# Shaping a minibinder against FlgN

FlgN is a chaperone of bacterial flagellar assembly, here from Pseudomonadota. The site addressed by this 92-residue helical minibinder lies mainly along FlgN's helices and mixes hydrophobic, polar and charged side chains.

Target sequence: MYEDSFISVSTTLLEETKALRSFIEILKKEEQVLIEGKFEEIDFYSSEKFRLIEILTQFNDHRENYLKAQGIDLDKNCMNNWLSKQNSDQIRIIEIWNELLDLAGIAKKLNQSNGLIIAARYQHHQRALAAIHSAAGNVSCYGSKGQPCI

Starting binder: MRREERRLAKILVRHYVQEAIIFLLFGGDDSDDAEELRRMAEQLEEIIDELDETEDEDDEDELMELLLSALVDFIAYAAKYGVRRFRRRRRR

In silico complex, binder last:
């Protein structure tokens, strides 16, 4: 019973941070592959992203179950609510949590940026197809400033 | 060209499925929008699964059109969500 309570918050948050850092590293490698145009390598990174997302989901589920057992209503601020109930003796947990939030923000931005690169490649492909089908289509093309329109 | 278009579309869909899950895990300040994105992502995955199982070229073309239409809807919804959050932060 009680070995679970020590493992639950501090250790679990540290392990989640390690998984999130691994996720960020995968996102950076995906970005490099996308920039270099090596789209044949994307399936590997997509699989790794799903694997790490599953791990992160498991950490989130574990945290929500713990908070629910503590009588805390689950909402977007539930962790902050739990932290506010912990006297200042929990300062290290607060620091780990804030680092996790920062890393989560980085991961979100990296994934969104990678999505823009993929979407631009797909949109470029669609424009080539539309140009073949329609001599006068309203297919927009990017400018001549070296932007991906070709 | 059809093979490359299909490959790019699958890559894009899988990416946006991942983005919806990431948003649910880390973003959570509007649960209705996040749940709708999750539902749309699940729909996209179902279409990909059907596309991988089809052997008929006519059915494949229909599934590709469905997939791309659903993806456009997903991207449009996500863009509207981003605009709403931006305007909320700028207005009082």
């Amino acid at each position: 019973m009680y070995e679970d309570s020590f493992i639950s918050v501090s250790t679990t948050l540290l392990e989640e941070t390690k998984a999130l850092r691994s996720f960020i590293e995968i996102l950076k490698k995906e970005e490099q592959v996308l920039i270099e145009g090596k789209f044949e390598e994307i399936d590997f990174y997509s699989s790794e992203k799903f694997r790490l997302i599953e791990i992160l989901t498991q950490f989130n589920d574990h945290r929500e179950n713990y908070l629910k057992a503590q009588g805390i209503d689950l909402d977007k601020n539930c962790m902050n609510n739990w932290l506010s109930k912990q006297n200042s003796d929990q300062i290290r947990i607060i620091e780990i949590w804030n680092e996790l939030l920062d890393l989560a923000g980085i991961a979100k931005k990296l994934n969104q940026s990678n999505g823009l690169i993929i979407a631009a490649r797909y949109q470029h492909h669609q424009r080539a197809l539309a140009a073949i089908h329609s001599a006068a289509g309203n297919v927009s093309c990017y400018g001549s400033k070296g932007q991906p329109c070709i | 060209m059809r093979r490359e278009e299909r490959r790019l579309a699958k890559i894009l869909v899988r990416h946006y499925v991942q983005e919806a899950i990431i948003f649910l895990l880390f973003g959570g300040d509007d649960s209705d929008d996040a749940e709708e994105l999750r539902r749309m992502a699940e729909q996209l995955e179902e279409i990909i699964d059907e596309l991988d199982e089809t052997e008929d070229e006519d059915d494949e073309d229909e599934l590709m059109e469905l997939l791309l239409s659903a993806l456009v809807d997903f991207i449009a919804y996500a863009a509207k969500y981003g605009v709403r959050r931006f305007r909320r932060r700028r207005r009082r």

All structures and binding effects described here are computed, and none is measured. Each design is built on and compared with the template, the best design so far. Substituted residues always belong to the binder, and the residues they contact belong to FlgN.

## Glu5Ala + Arg7Leu

In the binder's first helix, Glu5 rests against Tyr122 and His125, while Arg7 hydrogen-bonds to the Phe39 backbone. Predicted affinity falls sharply. The binder shifts, with Ala5 retaining His125 and Leu7 lying against Asp43. Leucine is plausibly a poorer neighbor than arginine for a carboxylate, though the substitutions cannot be separated.

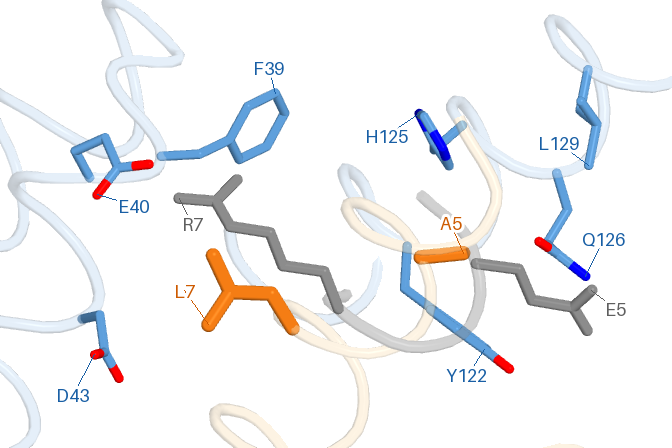
Glu5Ala and Arg7Leu near FlgN Phe39, Asp43 and His125, with old side chains gray, new ones orange and target residues blue. Throughout, dashed lines are the polar contacts of just the one model drawn; the text counts only contacts that most of the models share.

## Ile21His + Gly27Glu

Further along that helix, Ile21 contacts Ile53 and Gly27 grazes Lys108. The pair is predicted to stabilize the complex and enters the template. His21 keeps the Ile53 contact, and Glu27 forms a salt bridge with Lys108. A side chain reaching FlgN where glycine had none may explain the gain.

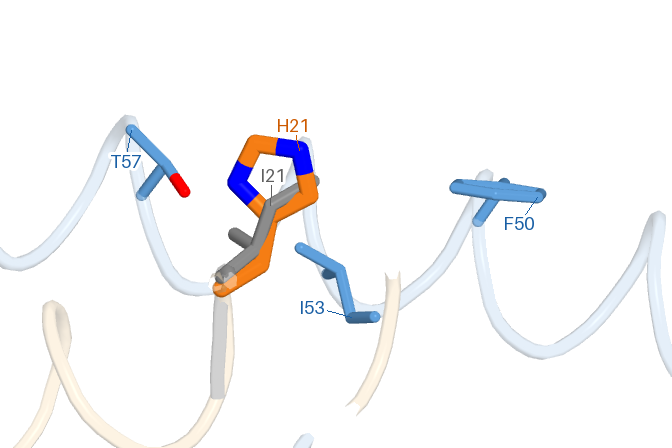
Ile21His with FlgN Phe50, Ile53 and Thr57.

## His15Ser + Glu19Asp

His15 hydrogen-bonds to the backbone of Asn111 and Gly115 and also contacts Asn114 and Ile118; Glu19 brushes Asn111 and Gln112. This design is predicted to bind more weakly. The pose moves, Asp19 meets Gln112, and Ser15 makes only glancing contacts, probably being too short to replace the imidazole.

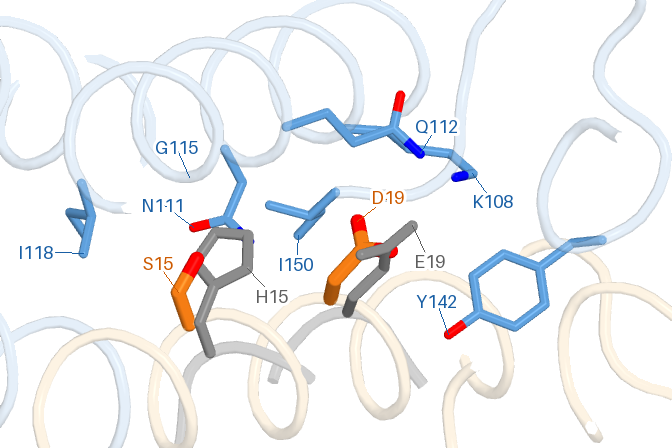
His15Ser and Glu19Asp near FlgN Asn111, Gln112 and Gly115.

## Glu5Ala + Arg85Asn

Glu5 lies against His125, and Arg85, in the third helix, sits near the like-charged Lys76. Predicted affinity is essentially unchanged, so the template stays. In a shifted pose, Ala5 skims FlgN and Asn85 has no stable partner. Alanine's apparent tolerance here points toward Arg7Leu as the earlier liability.

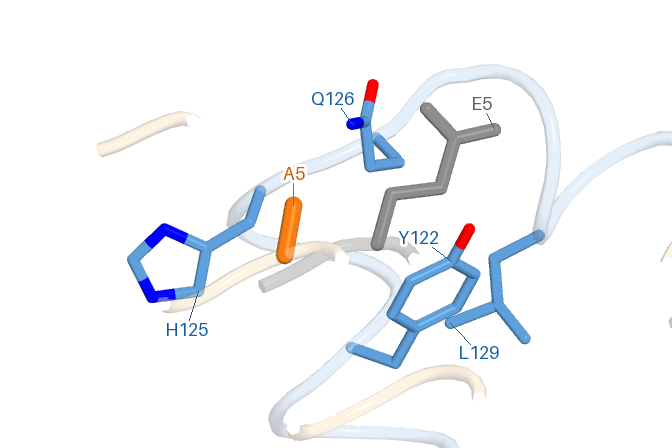
Glu5Ala with FlgN Tyr122, His125 and Gln126.

## Glu5Ser + His15Ala

These substitutions shorten Glu5, beside His125, and remove the ring that His15 sets against Asn111 and Gly115. The change is computed to be strongly unfavorable, and the binder cannot be placed reliably. Losing the histidine's hydrogen bonds and packing is the likelier cause, since position 5 has already accepted a small residue.

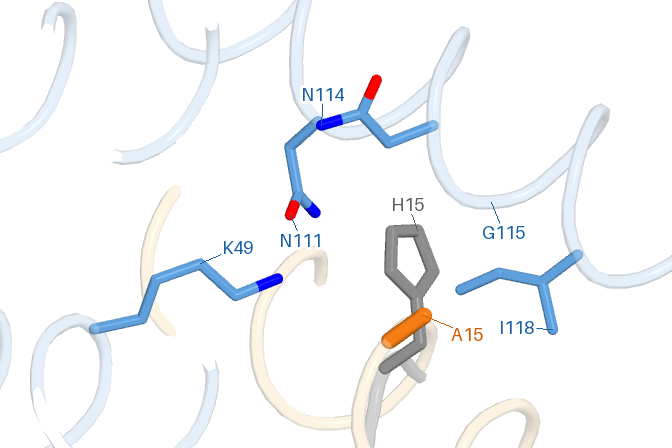
His15Ala with FlgN Asn111, Asn114 and Gly115.

## Ile22Glu + Arg85Tyr

Ile22 nestles against FlgN's Phe23, Lys108 and Asn111, while Arg85 is near Lys76. Predicted affinity drops steeply, and no dependable pose emerges. Burying a carboxylate against an aromatic ring would be costly, although Tyr85 may also contribute.

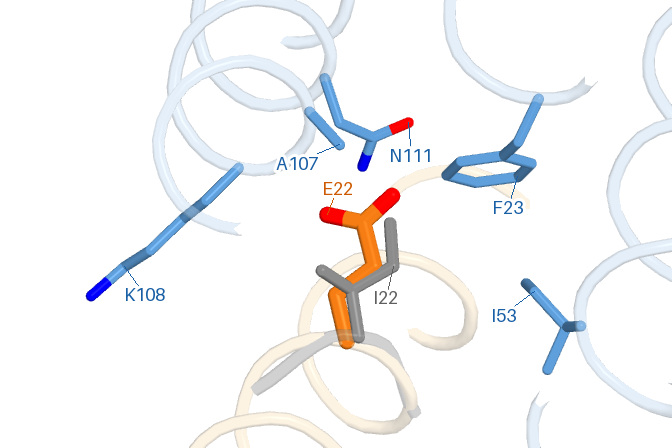
Ile22Glu, overlaid on the template's pose, with FlgN Phe23, Lys108 and Asn111.

## Arg14Val + Ile22Trp + Leu25Met

Arg14 lies on Phe50, Ile22 on FlgN's Phe23, Lys108 and Asn111, and Leu25 on Leu56 and Asn60. Together the substitutions are predicted to destabilize the complex severely, leaving its geometry uncertain. Tryptophan may be too bulky for position 22, but any of the three could be responsible.

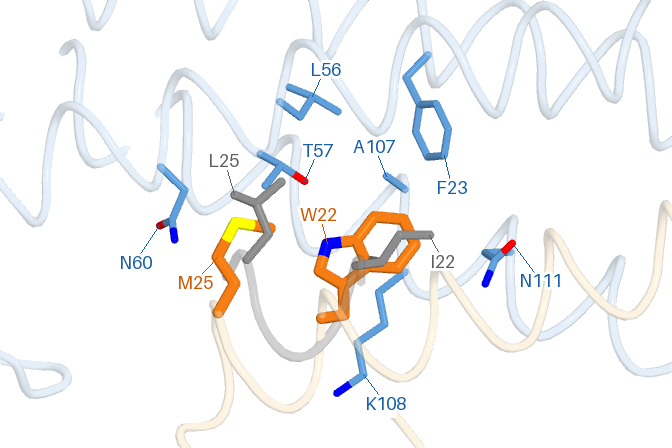
Ile22Trp and Leu25Met near FlgN Phe23, Leu56 and Asn60.

## Leu12Glu + Phe26Tyr + Arg92Gln

Leu12 contacts Ile118, Ala119 and Tyr122, Phe26 contacts Leu20 and Ala104, and the terminal Arg92 has no steady partner. Predicted affinity rises, and all three are carried forward. As the pose adjusts, Tyr26 hydrogen-bonds to Glu16 and adds Leu100 and Leu101 to its packing, while the binder's His15 gains a hydrogen bond to Glu30. Glu12 retains only Ala119, and Gln92 stays free. Tyrosine seems suited to a hydrophobic pocket with an acidic rim, though its effect is not isolated.

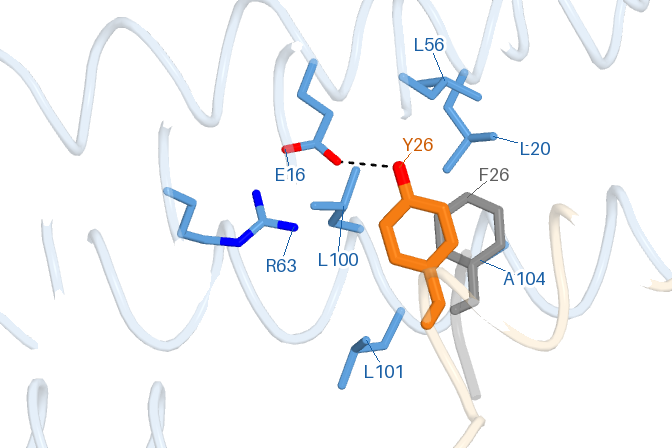
Phe26Tyr with FlgN Glu16, Leu20, Leu100 and Leu101.

## Ile22Thr + Phe23Trp

Ile22 now contacts FlgN's Phe23, Ala104 and Lys108, and the binder's own Phe23 grazes Lys108. The design is predicted to bind more weakly. Trp23 gains nothing, Thr22 makes only light contacts, and the shifted binder loses its His15 bond to Glu30. Threonine keeps the branched shape but probably offers too little hydrophobic surface.

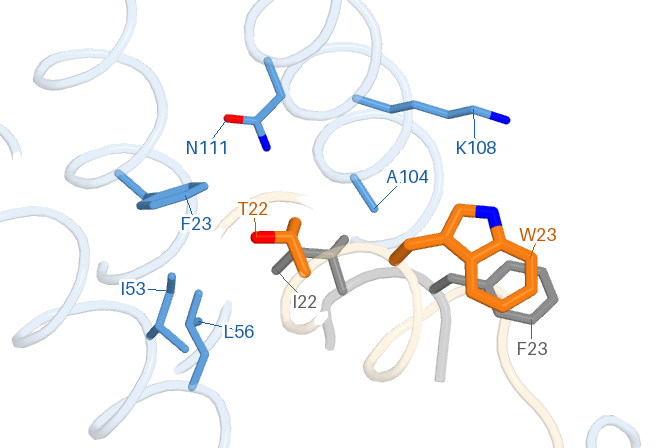
Ile22Thr and Phe23Trp near FlgN Phe23, Ala104 and Lys108.

## Arg14Lys + Val72Ala

Arg14 forms a salt bridge with Asp43 and leans on Phe50; Val72, in the third helix, makes no lasting contact. This pair is computed to be favorable and joins the template. Lys14 keeps Phe50 but loses the salt bridge, and Ala72 remains off the interface, so the contacts do not explain the gain.

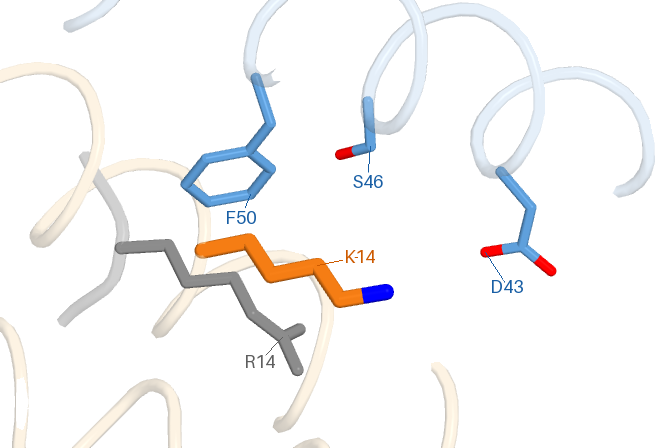
Arg14Lys with FlgN Asp43, Ser46 and Phe50.

## Glu5Ser + Glu27Phe

Glu5 only brushes Tyr122, while Glu27 pairs with Lys108. Predicted affinity holds about level, and the template is retained. Ser5 hydrogen-bonds to Gln126, Phe27 rests on Ala104 and Gly105, and the binder's Glu19 takes up a salt bridge with Lys108. These contacts may offset the lost ion pair.

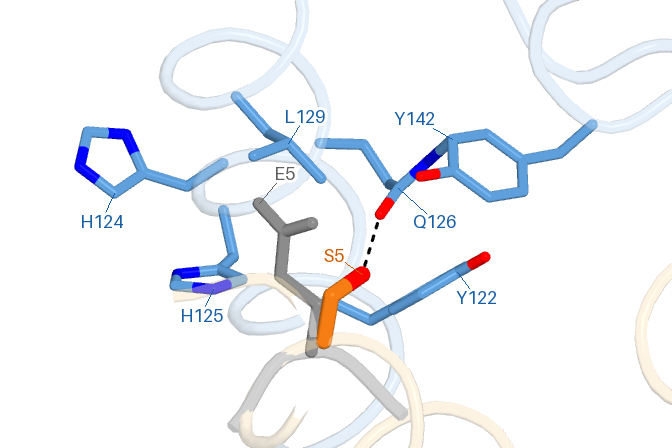
Glu5Ser with FlgN Tyr122, His125 and Gln126.

## Glu4Leu + Glu19Thr

Glu4 has no steady partner, and Glu19 lies against Lys108 and Gln112. The combination is predicted to destabilize the complex. The binder adopts a different pose, with Thr19 against FlgN's Phe23 and Asn111 and Leu4 still unengaged. The rearrangement makes it hard to blame either substitution.

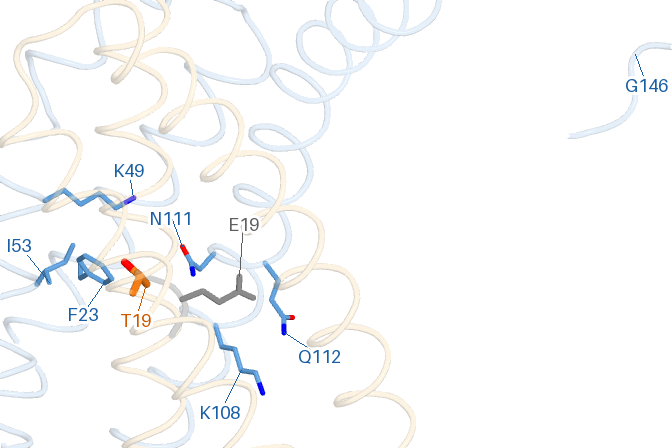
Glu19Thr with FlgN Phe23, Lys108, Asn111 and Gln112.

## Ile22Lys + Leu25Ile

Ile22 sits against FlgN's Phe23 and Lys108, and Leu25 against Leu56, Thr57 and Asn60. A large loss of affinity is predicted, with no trustworthy pose. Lysine would bring charge into a hydrophobic contact beside another lysine, and isoleucine's branching may also fit poorly at position 25.

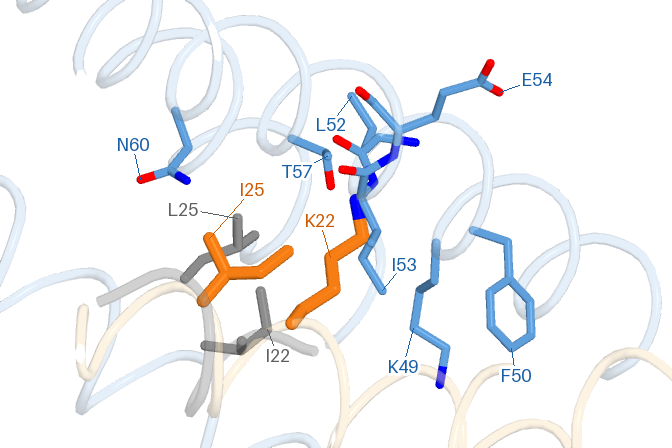
Ile22Lys and Leu25Ile, overlaid on the template's pose, near FlgN Ile53, Thr57 and Asn60.

## Met1Arg + Gly82Trp

Neither the terminal Met1 nor Gly82, in the third helix, contacts FlgN consistently. The design is predicted to bind far more weakly. The pose shifts, Arg1 stays free, and Trp82 just reaches Lys108. These contacts do not account for the loss, though an indole replacing glycine could disturb the binder's own packing.

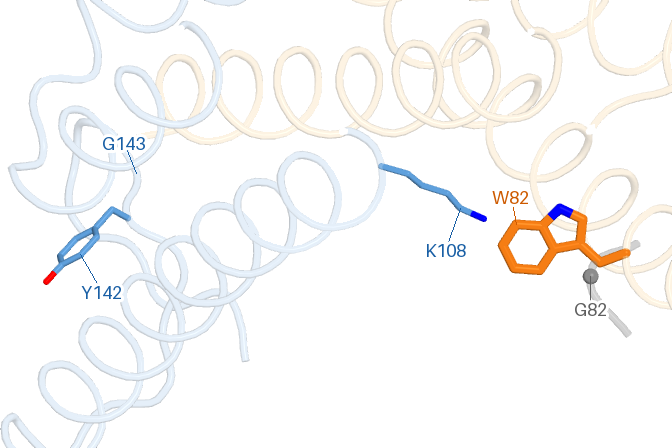
Gly82Trp with FlgN Lys108, Tyr142 and Gly143.

## Ile11Ala + Glu19Thr

Ile11 contacts Ile42 and Ile118, while Glu19 lies along Lys108 and Gln112. Predicted affinity rises, making this the template. Ala11 and Thr19 keep those partners, and both Thr19 and the binder's Gln18 gain hydrogen bonds to Asn111, although Arg7's bond to Phe39 and Gln18's to Ser46 disappear. Since Glu19Thr fared differently alongside Glu4Leu, context evidently matters; the smaller Ala11 may let the helix settle where threonine is useful.

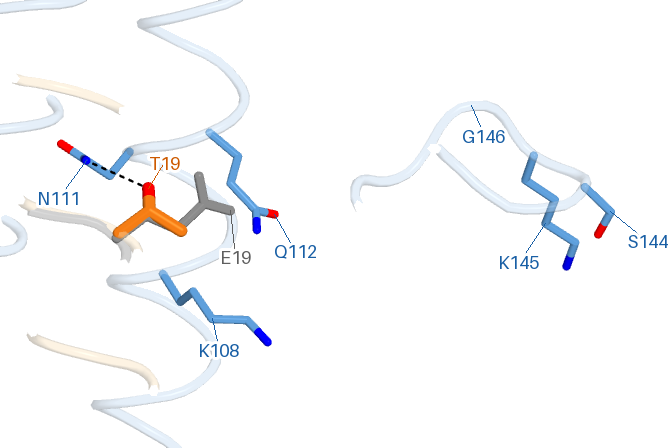
Glu19Thr with FlgN Lys108, Asn111 and Gln112.

## Glu45Ala + Ala76Lys

Glu45, in the second helix, grazes Phe50, and Ala76, in the third, has no regular partner. The change is computed to be unfavorable. Ala45 loses touch with FlgN, Lys76 of the binder skims Ala135, and the binder's Ala79 meets Val139. Such peripheral differences offer no clear explanation.

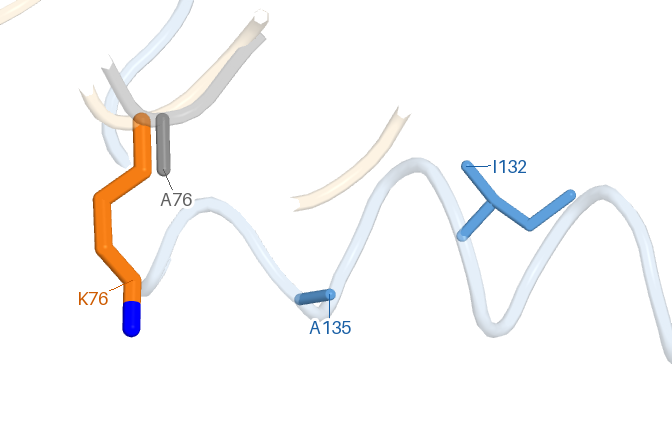
Ala76Lys with FlgN Ile132 and Ala135.

## Glu45Tyr + Arg85Gly

Glu45 again starts at the edge of Phe50, with Arg85 making no steady contact. Predicted affinity falls. Tyr45 packs against Phe50 and Gly85 brushes Gln112, but the binder's Ile22 and Glu27 lose their packing on Lys108. That loss, or glycine's tendency to loosen helices, may outweigh the aromatic contact.

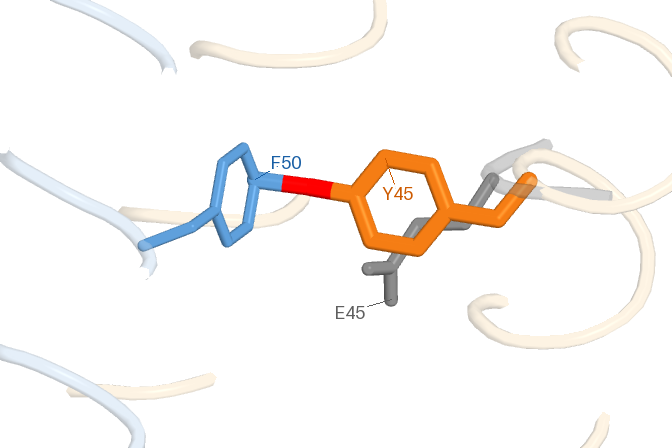
Glu45Tyr with FlgN Phe50.

## Lys14Ala + Leu71Phe

Lys14 rests on Phe50, and Leu71, in the third helix, lightly touches Ile132. The computed effect is about neutral, so neither is kept. Ala14 still reaches Phe50, Phe71 has no stable partner, and the binder's Lys10 picks up a salt bridge with Asp43. Position 14 apparently needs little length to cover Phe50.

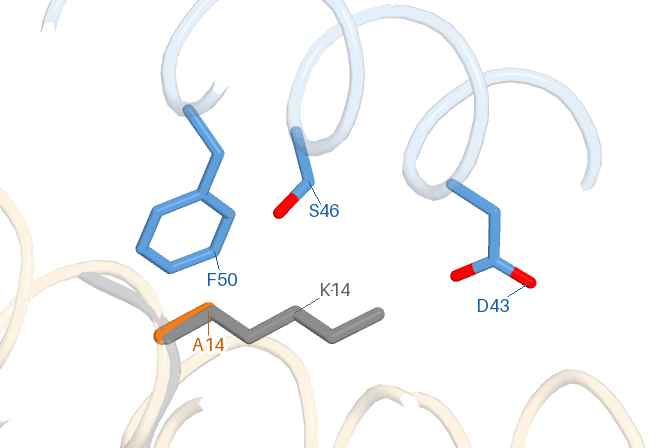
Lys14Ala with FlgN Asp43, Ser46 and Phe50.

## The final design

The best design is the template produced by Ile11Ala + Glu19Thr, which also carries Leu12Glu, Arg14Lys, Ile21His, Phe26Tyr, Gly27Glu, Val72Ala and Arg92Gln. It is predicted to bind far more tightly than the starting binder, with a confidently modelled interface.

Final binder: MRREERRLAKAEVKHYVQTAHIFLLYEGDDSDDAEELRRMAEQLEEIIDELDETEDEDDEDELMELLLSALADFIAYAAKYGVRRFRRRRRQ

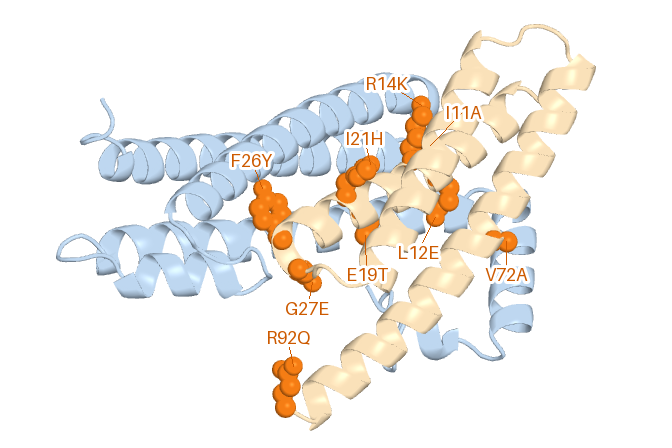
The final complex, with FlgN pale blue, the binder pale orange and side chains that differ from the start as orange spheres.

## What FlgN wants from a binder

The predictions favor one long helix carrying the interface, although substitutions were always combined and individual preferences remain inferences. At one end, binder Leu8 and a small Ala11 cover the hydrophobic patch formed by Phe39, Ile42 and Ile118. The middle is polar: binder His15 hydrogen-bonds to Glu30, Lys49 and Asn111, with Gln18 and, in this context, Thr19 also engaging Asn111. Alongside, binder Lys14, Val17 and His21 cover Phe50 and Ile53.

At the other end, the predictions favor a medium-sized aliphatic residue at 22 against FlgN's Phe23, leucine at 25 against Leu56, and tyrosine at 26, packing among leucines while reaching Glu16. Glu27 complements Lys108, though phenylalanine appears tolerable there, and position 5 seems permissive.

The changes to avoid, by these predictions, are shrinking His15 and putting a charged, small polar or very bulky residue at 22. Leucine at 7, tryptophan at 82 and replacements for Glu45 also deserve caution, as each appears only in designs predicted to bind more weakly.